# A helical minibinder for a Nitrospirota cyclic nucleotide-binding domain-containing protein

The target is a cyclic nucleotide-binding domain-containing protein from Nitrospirota.

Target sequence: MENITQEKMIEILKKVHFFSGFTDEELKLISGFMQWIKFEAGDIIIKEGMIEKTFFLIIKGKVSIKKKTWMGSLKKAIDMISAGQIFGEMAFITGKPRTADIIAEEETYVLKFSAEEMLKDETKYAHILVKFYKKFAEALSERLAKADRELVNLSM

Starting binder: QEEEERERRERRKQIMKKLLKLVKKLLKFLDFFLEEIEDNGDDGKSYQEVIRILRRIIALIFFALQIIEEVKEEEKEIEREEQ

Computed backbone of the complex, before any changes:
């Protein structure tokens, strides 16, 4: 599945809300950094502690986030992430090791974005990187707003 | 006793709401700044400054998320014990 055409890749990116606001030329450049990957149920897509400057977009399927506690036990899934959503963005943003395991809960198709070459020439790609970071900040801000509302519901 | 605990939770909630409002204001300000960069045909140097600011905002949001998850776990423990 790694050999879909650039044109098909761009068509996929245009349909995803995360990539709204990117020009056709920007999507063409971005597609050159992406890889189509299939995972089976139970596959570990991201392993805690690894260092990778990548993030993933789910095209079809579902993944869970599992984090170890200080006692060494895996916690239950904190959240489920499904088609149209991204994951793995914190290691891309910070360059720090992965903070949780990400596991495919079913057959899952993703686009993997590898930023290493883009980050070597940040000046050339700065206008694209700004859009990525802005979208990440907006998504995290929405997560914070939802978590805050959930906290209010628990106190009721 | 319960009143005081409820007041503490309300303070944490208010702090988080203020933080969320600040983040949204900063993101809107950056949108305005980005439009000026595009209109003036600026180089990549101005975009790099925006990237640096965005990384700081993201770190702040991530820190806030960690705090609120800790508070949520505390609330679930209290609720469990009161049932």
């Amino acid at each position: 599945m790694e050999n879909i055409t650039q044109e098909k890749m761009i068509e996929i990116l245009k349909k995803v809300h995360f990539f709204s606001g990117f020009t056709d030329e920007e999507l063409k450049l971005i597609s050159g950094f992406m890889q189509w990957i299939k995972f089976e149920a139970g596959d570990i897509i991201i392993k805690e502690g690894m260092i990778e400057k990548t993030f993933f977009l789910i095209i079809k399927g579902k993944v869970s986030i599992k984090k170890k506690t200080w006692m060494g036990s895996l916690k239950k899934a904190i959240d489920m992430i499904s088609a149209g959503q991204i994951f793995g963005e914190m290691a891309f943003i910070t360059g720090k090791p992965r903070t949780a395991d990400i596991i495919a809960e079913e057959e899952t198709y993703v686009l993997k974005f590898s930023a290493e070459e883009m980050l070597k020439d940040e000046t050339k790609y700065a206008h694209i990187l700004v859009k990525f970071y802005k979208k990440f900040a907006e998504a995290l801000s929405e997560r914070l707003a939802k978590a805050d509302r959930e906290l209010v519901n628990l106190s009721m | 006793q319960e009143e005081e605990e409820r007041e503490r939770r309300e303070r944490r909630k208010q702090i988080m709401k203020k933080l969320l409002k600040l983040v949204k204001k900063l993101l809107k300000f950056l949108d305005f700044f980005l439009e000026e960069i595009e209109d003036n045909g600026d180089d990549g140097k101005s975009y790099q400054e925006v990237i640096r600011i965005l990384r700081r905002i993201i770190a702040l949001i991530f820190f806030a998320l960690q705090i609120i998850e800790e508070v949520k776990e505390e609330e679930k423990e209290i609720e469990r014990e009161e049932q």

Every structure and effect described here comes from prediction, with no binding measured.

## The middle and ends of the second helix

The first step puts aspartate in place of the binder's Phe62, which rests against the target's Met90. With this mutation, the complex is predicted to form more readily. Asp62 still lies against Met90, so that contact alone does not explain the gain. This design becomes the parent sequence.

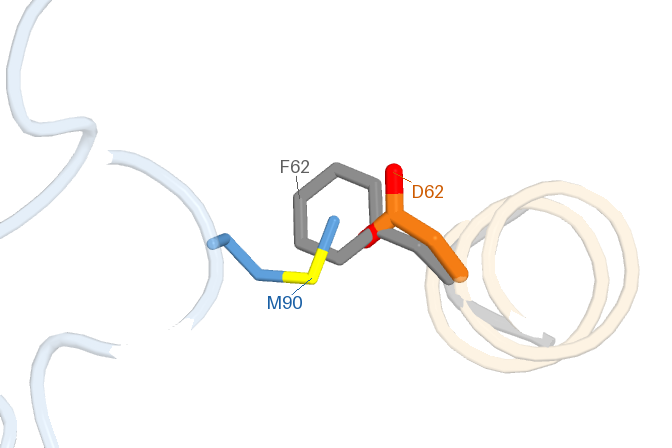
Aspartate in place of Phe62 beside Met90, with the old side chain gray, the new one orange and the target's residues blue. In every panel, a dashed line is a polar contact in that particular model; the discussion ignores those that don't recur across predictions.

Next come leucines in place of Gln48, which hydrogen-bonds to target Thr123, and Lys72, which pairs with target Glu150 and touches Leu151 and Leu154. The prediction suggests better binding, and both are kept. Leu48 meets the target's Glu122, and Leu72 its Ala147, Glu150 and Leu151. The binder shifts, bringing its Met16 and Lys17 onto target Leu151 and breaking its Asp31 contact with target Lys134. Added nonpolar packing may outweigh the lost polar bonds.

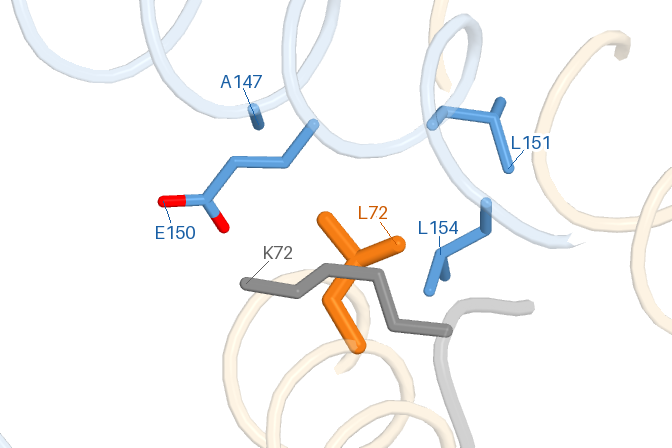
Leucine in place of Lys72, with target Ala147, Glu150, Leu151 and Leu154.

## The surface around target Tyr133

Threonine goes in place of Ile37, which touches target Val130, and lysine in place of Ile58, which sits on target Ile93 and Tyr133. Predicted binding drops sharply, and the parent sequence stays. The model can no longer place the binder reliably. Burying a charge in a hydrophobic patch is a plausible cause, though the threonine may contribute.

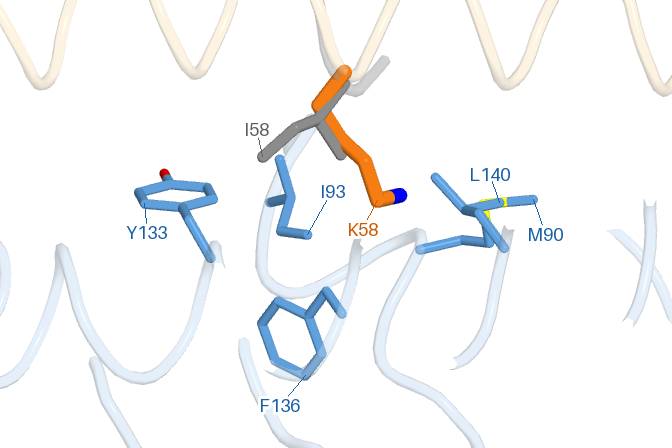
Lysine in place of Ile58, with target Met90, Ile93, Tyr133, Phe136 and Leu140.

The next step puts alanine in place of Val23, phenylalanine in place of Leu34, leucine in place of Ile58 and asparagine in place of Phe63. On the target, Val23 touches Leu144, Leu34 touches Tyr133 and Lys134, and Ile58 touches Ile93 and Tyr133; Phe63 has no consistent partner. The complex is expected to form more readily, and all four mutations join the parent sequence.

The old contacts survive, while Phe34 also reaches target Val130, Leu58 adds target Ala137 and Leu140, and Asn63 grazes target Lys96. Fuller coverage of the hydrophobic surface probably helps, but no single mutation can take the credit.

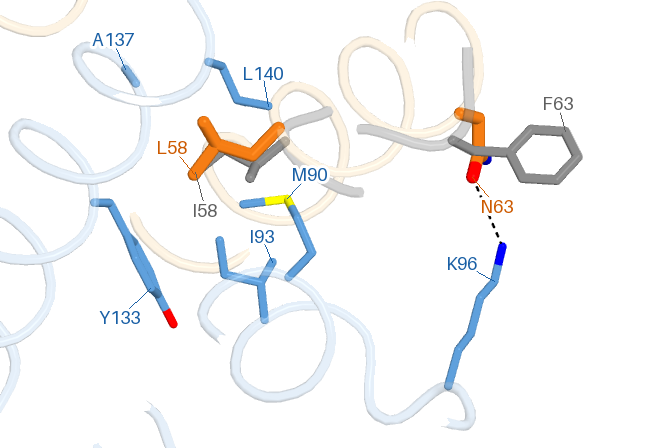
Leucine in place of Ile58 and asparagine in place of Phe63, with target Ile93, Lys96, Tyr133, Ala137 and Leu140.

## The Trp70 loop and the Ala126 edge of the target

Glutamine goes in place of the binder's Glu74, which leans on target Trp70. The model suggests essentially unchanged binding, so the parent sequence is retained. Gln74 leans on the same ring, a contact that apparently needs no charge.

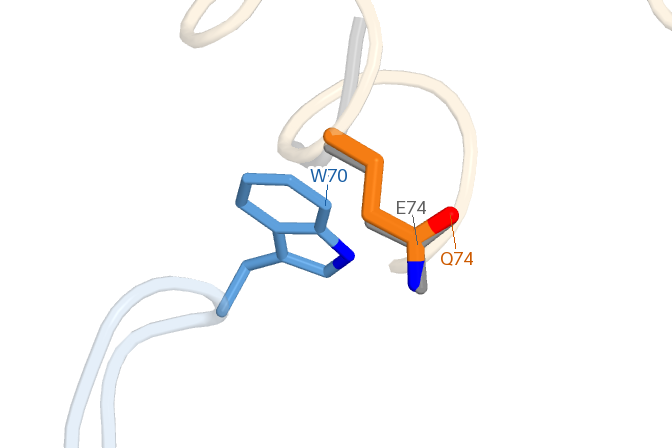
Glutamine in place of Glu74, beside target Trp70.

Phenylalanine then goes in place of Tyr47, which lies against target Ala126 and His127. Predicted binding stays put, and the mutation is not kept. Phe47 holds both contacts and adds target Val130, while binder Ile51 loses target Leu129. The hydroxyl seems dispensable.

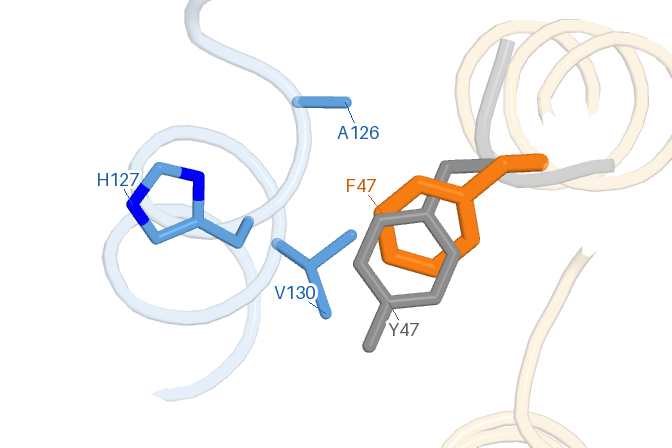
Phenylalanine in place of Tyr47, with target Ala126, His127 and Val130.

Phenylalanine in place of Tyr47 is now combined with serine in place of Ile51, which covers target Ala126, Leu129 and Tyr133. The complex is predicted to form about as readily, and neither is adopted. Phe47 keeps the tyrosine's contacts, but Ser51 reaches only Tyr133. Binder Arg55 loses its hydrogen bond to that ring's hydroxyl, while binder Arg52 gains a salt bridge to target Glu122, perhaps compensating.

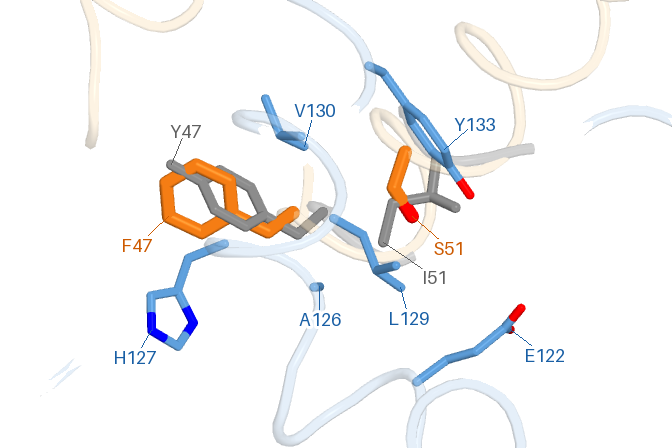
Serine in place of Ile51 and phenylalanine in place of Tyr47, with target Glu122, Ala126, His127, Leu129 and Tyr133.

## Along the target's last helix

This step puts methionine in place of Lys24, alanine in place of Leu72, aspartate in place of Glu73 and arginine in place of Glu81. Lys24 touches target Leu144 and pairs with Asp148; Leu72 spans target Ala147, Glu150, Leu151 and Leu154; the glutamates brush target Ile78 and Met71, respectively. The calculation suggests poorer binding, and the set is dropped.

Met24 touches target Asp148 without a salt bridge, Ala72 hardly reaches the helix, Asp73 sits near the like-charged target Glu150, and Arg81 skims target Trp70. Lost packing and less suitable charges could both contribute.

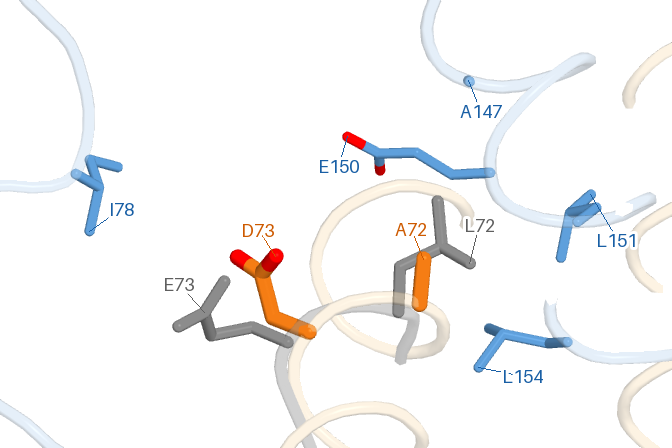
Alanine in place of Leu72 and aspartate in place of Glu73, with target Ile78, Ala147, Glu150, Leu151 and Leu154.

Next are arginine in place of Asn63, tyrosine in place of Ile68, aspartate in place of Glu74 and alanine in place of Glu75. The first two original residues graze target Lys96 and Ala147; the glutamates rest on target Trp70 and Leu154. Predicted binding goes down, so the parent sequence stands. Tyr68 packs against Ala147 and hydrogen-bonds to its backbone, but the other three make no lasting contact, and binder Leu65 leaves target Leu140. The new bond apparently cannot cover these losses.

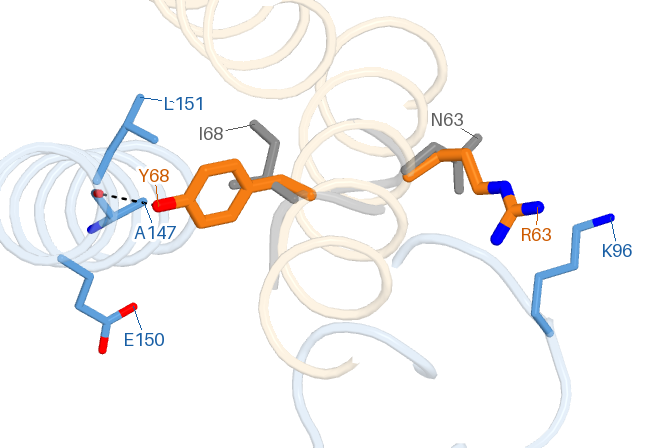
Tyrosine in place of Ile68 and arginine in place of Asn63, with target Lys96, Ala147, Glu150 and Leu151.

The following step puts alanine in place of Met16, valine in place of Leu20, arginine in place of Lys24 and alanine in place of Glu77. Met16 touches target Leu151, Leu20 and Lys24 both meet target Leu144 and Asp148, and Glu77 touches target Met71 and pairs with target Lys76. The modelled complex forms about as readily, and nothing is carried forward. Ala77 loses its partners, but the others keep theirs, including the salt bridge from position 24 to Asp148, which may explain the tolerance.

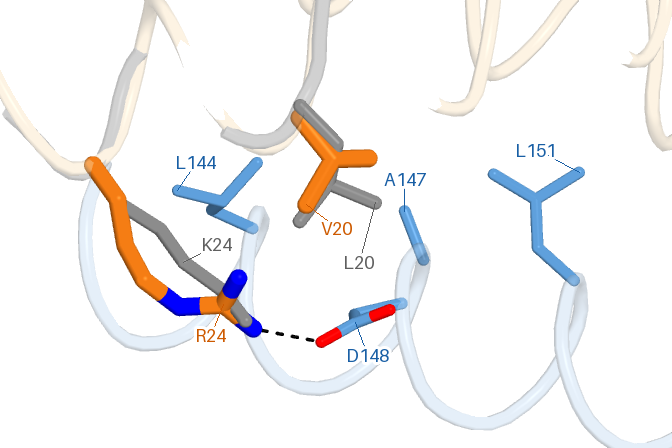
Valine in place of Leu20 and arginine in place of Lys24, with target Leu144, Ala147, Asp148 and Leu151.

Valine in place of Leu20 returns, with aspartate in place of Glu38, tryptophan in place of Glu69 and glutamate in place of Arg80. Glu38 and Glu69 form salt bridges to target Lys134 and Arg143, and Arg80 sits near the like-charged target Lys76. The prediction suggests unchanged binding, and the parent sequence remains. Val20 keeps the leucine's contacts, Asp38 and Glu80 find no stable partner, and Trp69 lies across target Lys146, Ala147 and Glu150. New packing and relieved repulsion may offset the lost bridges.

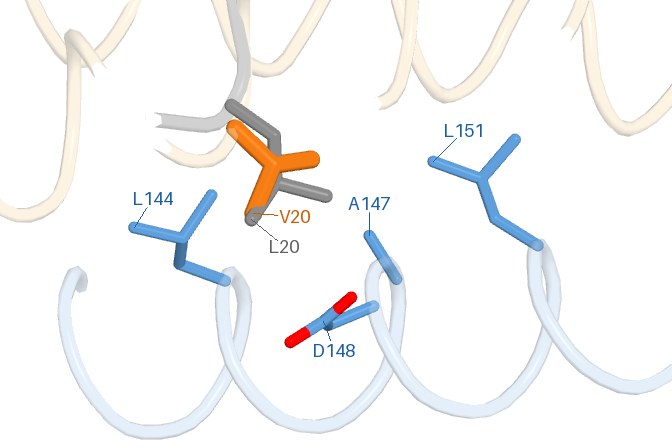
Valine in place of Leu20, with target Leu144, Ala147, Asp148 and Leu151.

## Both ends of the interface

Here proline goes in place of Lys17, leucine in place of Arg55, glutamate in place of Gln66 and isoleucine in place of Glu73. Lys17 rests on target Leu151. Arg55 packs against target Ile93 and Tyr133, hydrogen-bonds to the latter and pairs with target Glu122. Gln66 brushes target Thr99 and Arg143, and Glu73 target Ile78. Computed binding goes down, and the mutations are discarded.

Leu55 keeps the packing without the polar bonds, Pro17 loses contact, and Glu66 and Ile73 only skim target Thr99 and Lys75. The missing bonds and a proline straining the first helix are both plausible causes.

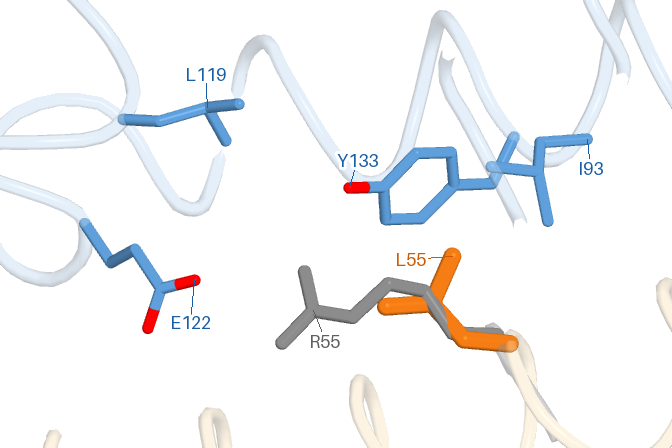
Leucine in place of Arg55, with target Ile93, Leu119, Glu122 and Tyr133.

With glutamine in place of Glu79, which rests on target Leu154, the complex is expected to form as readily as before. The mutation is not kept. Gln79 adds a hydrogen bond to the Leu154 backbone, perhaps too exposed to matter.

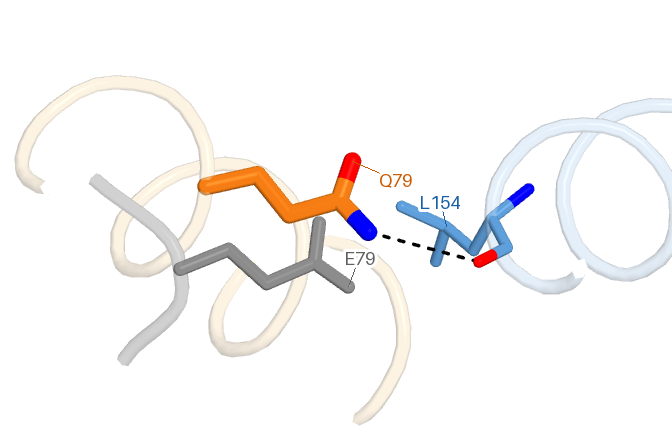
Glutamine in place of Glu79, beside target Leu154.

Serine in place of Ile51 is now tried alone, at the contact with target Ala126, Leu129 and Tyr133. The model suggests unchanged binding, and the isoleucine stays. Again Ser51 touches only Tyr133, binder Arg55 loses its hydrogen bond, and binder Arg52 pairs with target Glu122. The earlier tolerance therefore does not seem to depend on Phe47.

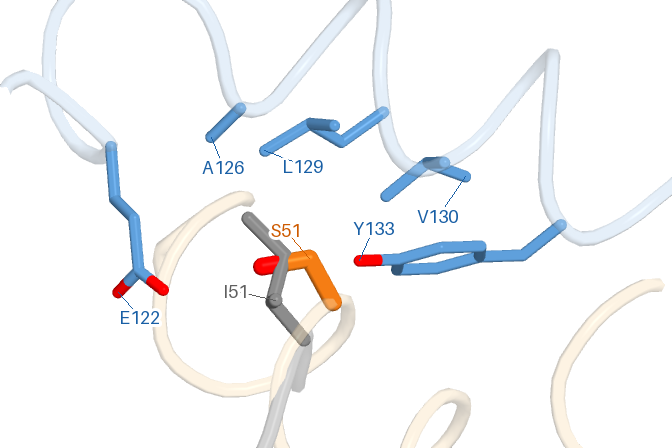
Serine in place of Ile51, with target Glu122, Ala126, Leu129, Val130 and Tyr133.

The next step puts valine in place of Ala23, histidine in place of Phe34, leucine in place of the binder's Lys76 and aspartate in place of Arg80. Ala23 touches target Leu144, Phe34 covers target Val130, Tyr133 and Lys134, binder Lys76 pairs with target Glu150, and Arg80 lies near target Lys76. Predicted binding falls steeply, and the set is rejected.

Val23 still meets Leu144, Leu76 touches target Leu154, and Asp80 has no regular partner. His34 retains only Lys134, and the salt bridges from binder positions 38 and 76 disappear. A polar ring on a hydrophobic patch is a likely culprit, though it is not tested alone.

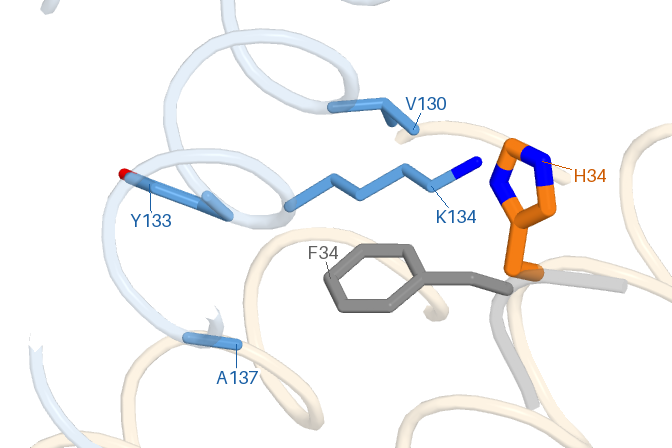
Histidine in place of Phe34, with target Val130, Tyr133, Lys134 and Ala137.

Prolines then go in place of Leu20 and Glu74, tryptophan in place of Leu72 and histidine in place of Arg80. On the target, Leu20 touches Leu144 and Asp148, Glu74 touches Trp70, Leu72 spans Ala147 to Leu154, and Arg80 neighbors Lys76. The complex is predicted to form far less readily, and the parent sequence is retained. No trustworthy binding arrangement emerges. A proline in each helix probably disrupts the backbone, and the tryptophan may crowd its site.

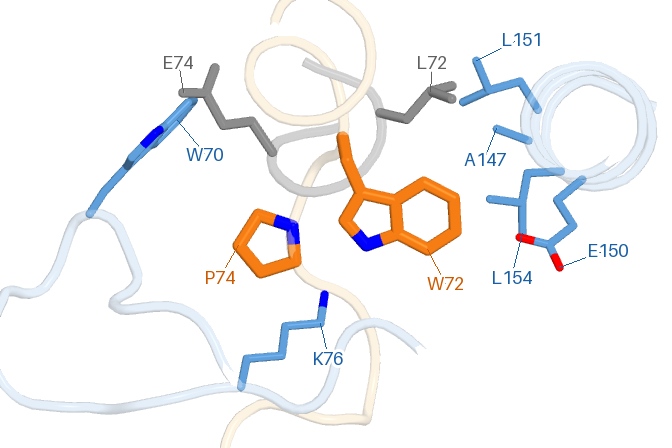
Tryptophan in place of Leu72 and proline in place of Glu74, with target Trp70, Ala147, Glu150, Leu151 and Leu154.

Asparagine goes in place of Gln66, which just reaches target Thr99 and Arg143. The calculation suggests unchanged binding, so it is not adopted. Asn66 hydrogen-bonds to Arg143 while binder Glu70 loses its salt bridge to target Lys67, possibly an even trade.

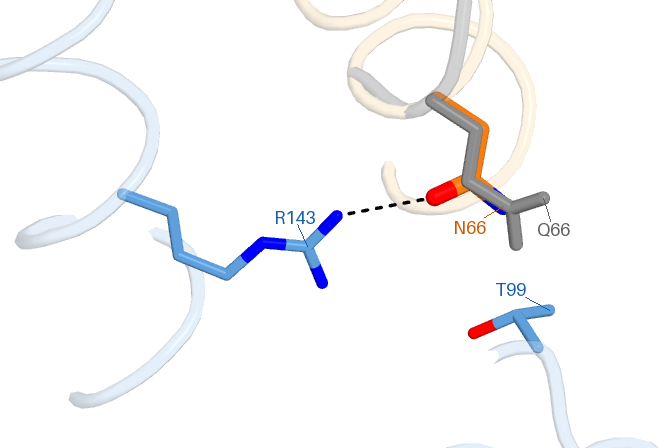
Asparagine in place of Gln66, with target Thr99 and Arg143.

Leucine goes in place of Tyr47, at the contact with target Ala126 and His127. Predicted binding stays put, and the tyrosine remains. Leu47 keeps Ala126 and swaps His127 for Val130, suggesting that this position needs no aromatic ring.

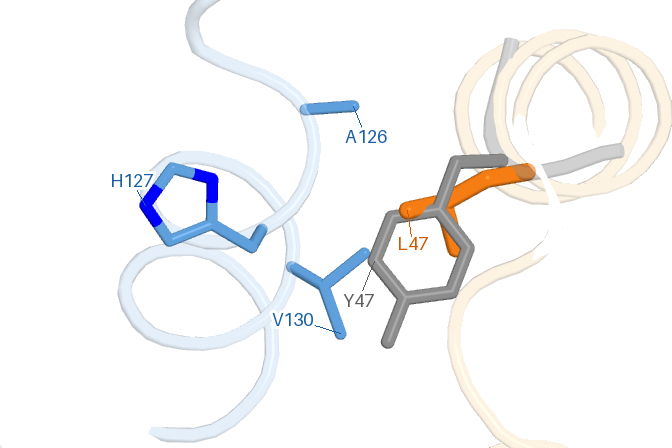
Leucine in place of Tyr47, with target Ala126, His127 and Val130.

## What the target wants from a binder

The best design is the parent sequence from the fourth step, carrying Ala23, Phe34, Leu48, Leu58, Asp62, Asn63 and Leu72. Its interface is modelled with confidence, and its predicted binding is far better than the starting binder's.

Final binder: QEEEERERRERRKQIMKKLLKLAKKLLKFLDFFFEEIEDNGDDGKSYLEVIRILRRILALIDNALQIIEEVLEEEKEIEREEQ

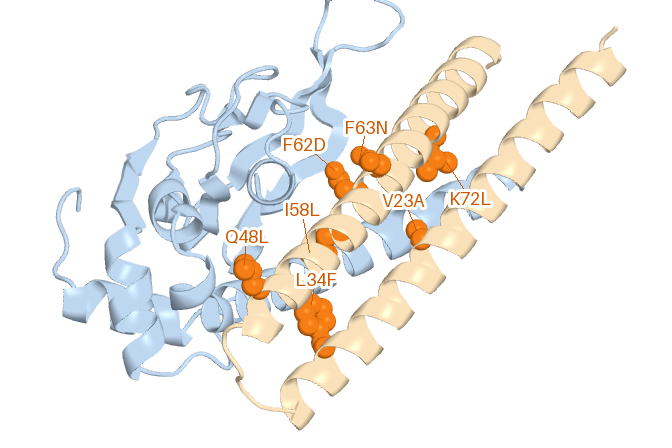
The whole final complex, with the target pale blue, the binder pale orange and side chains that differ from the start as orange spheres.

The predictions favor hydrophobic side chains over two stretches of the target. Binder Phe34, Leu54 and Leu58 cover the surface around target Val130 and Tyr133. Binder Leu20, Leu27, Leu65 and Leu72 follow the target helix from Leu140 to Leu154. Much of this evidence comes from grouped mutations, so individual contributions remain uncertain.

Around that packing, they favor complementary charges: binder Arg55 for target Glu122, lysine or arginine at 24 for target Asp148, and binder Lys76 for target Glu150. Aspartate is preferred to phenylalanine at 62, the only gain traced to a single mutation; in the final model it touches target Met90 and pairs with Arg143.

Binder positions 47, 51, 66, 74 and 79 tolerate the single substitutions tried, and an extra peripheral hydrogen bond brings no clear predicted benefit. The predictions caution against charged or polar residues at 34 and 58, much smaller or larger residues at 72, and prolines within either helix.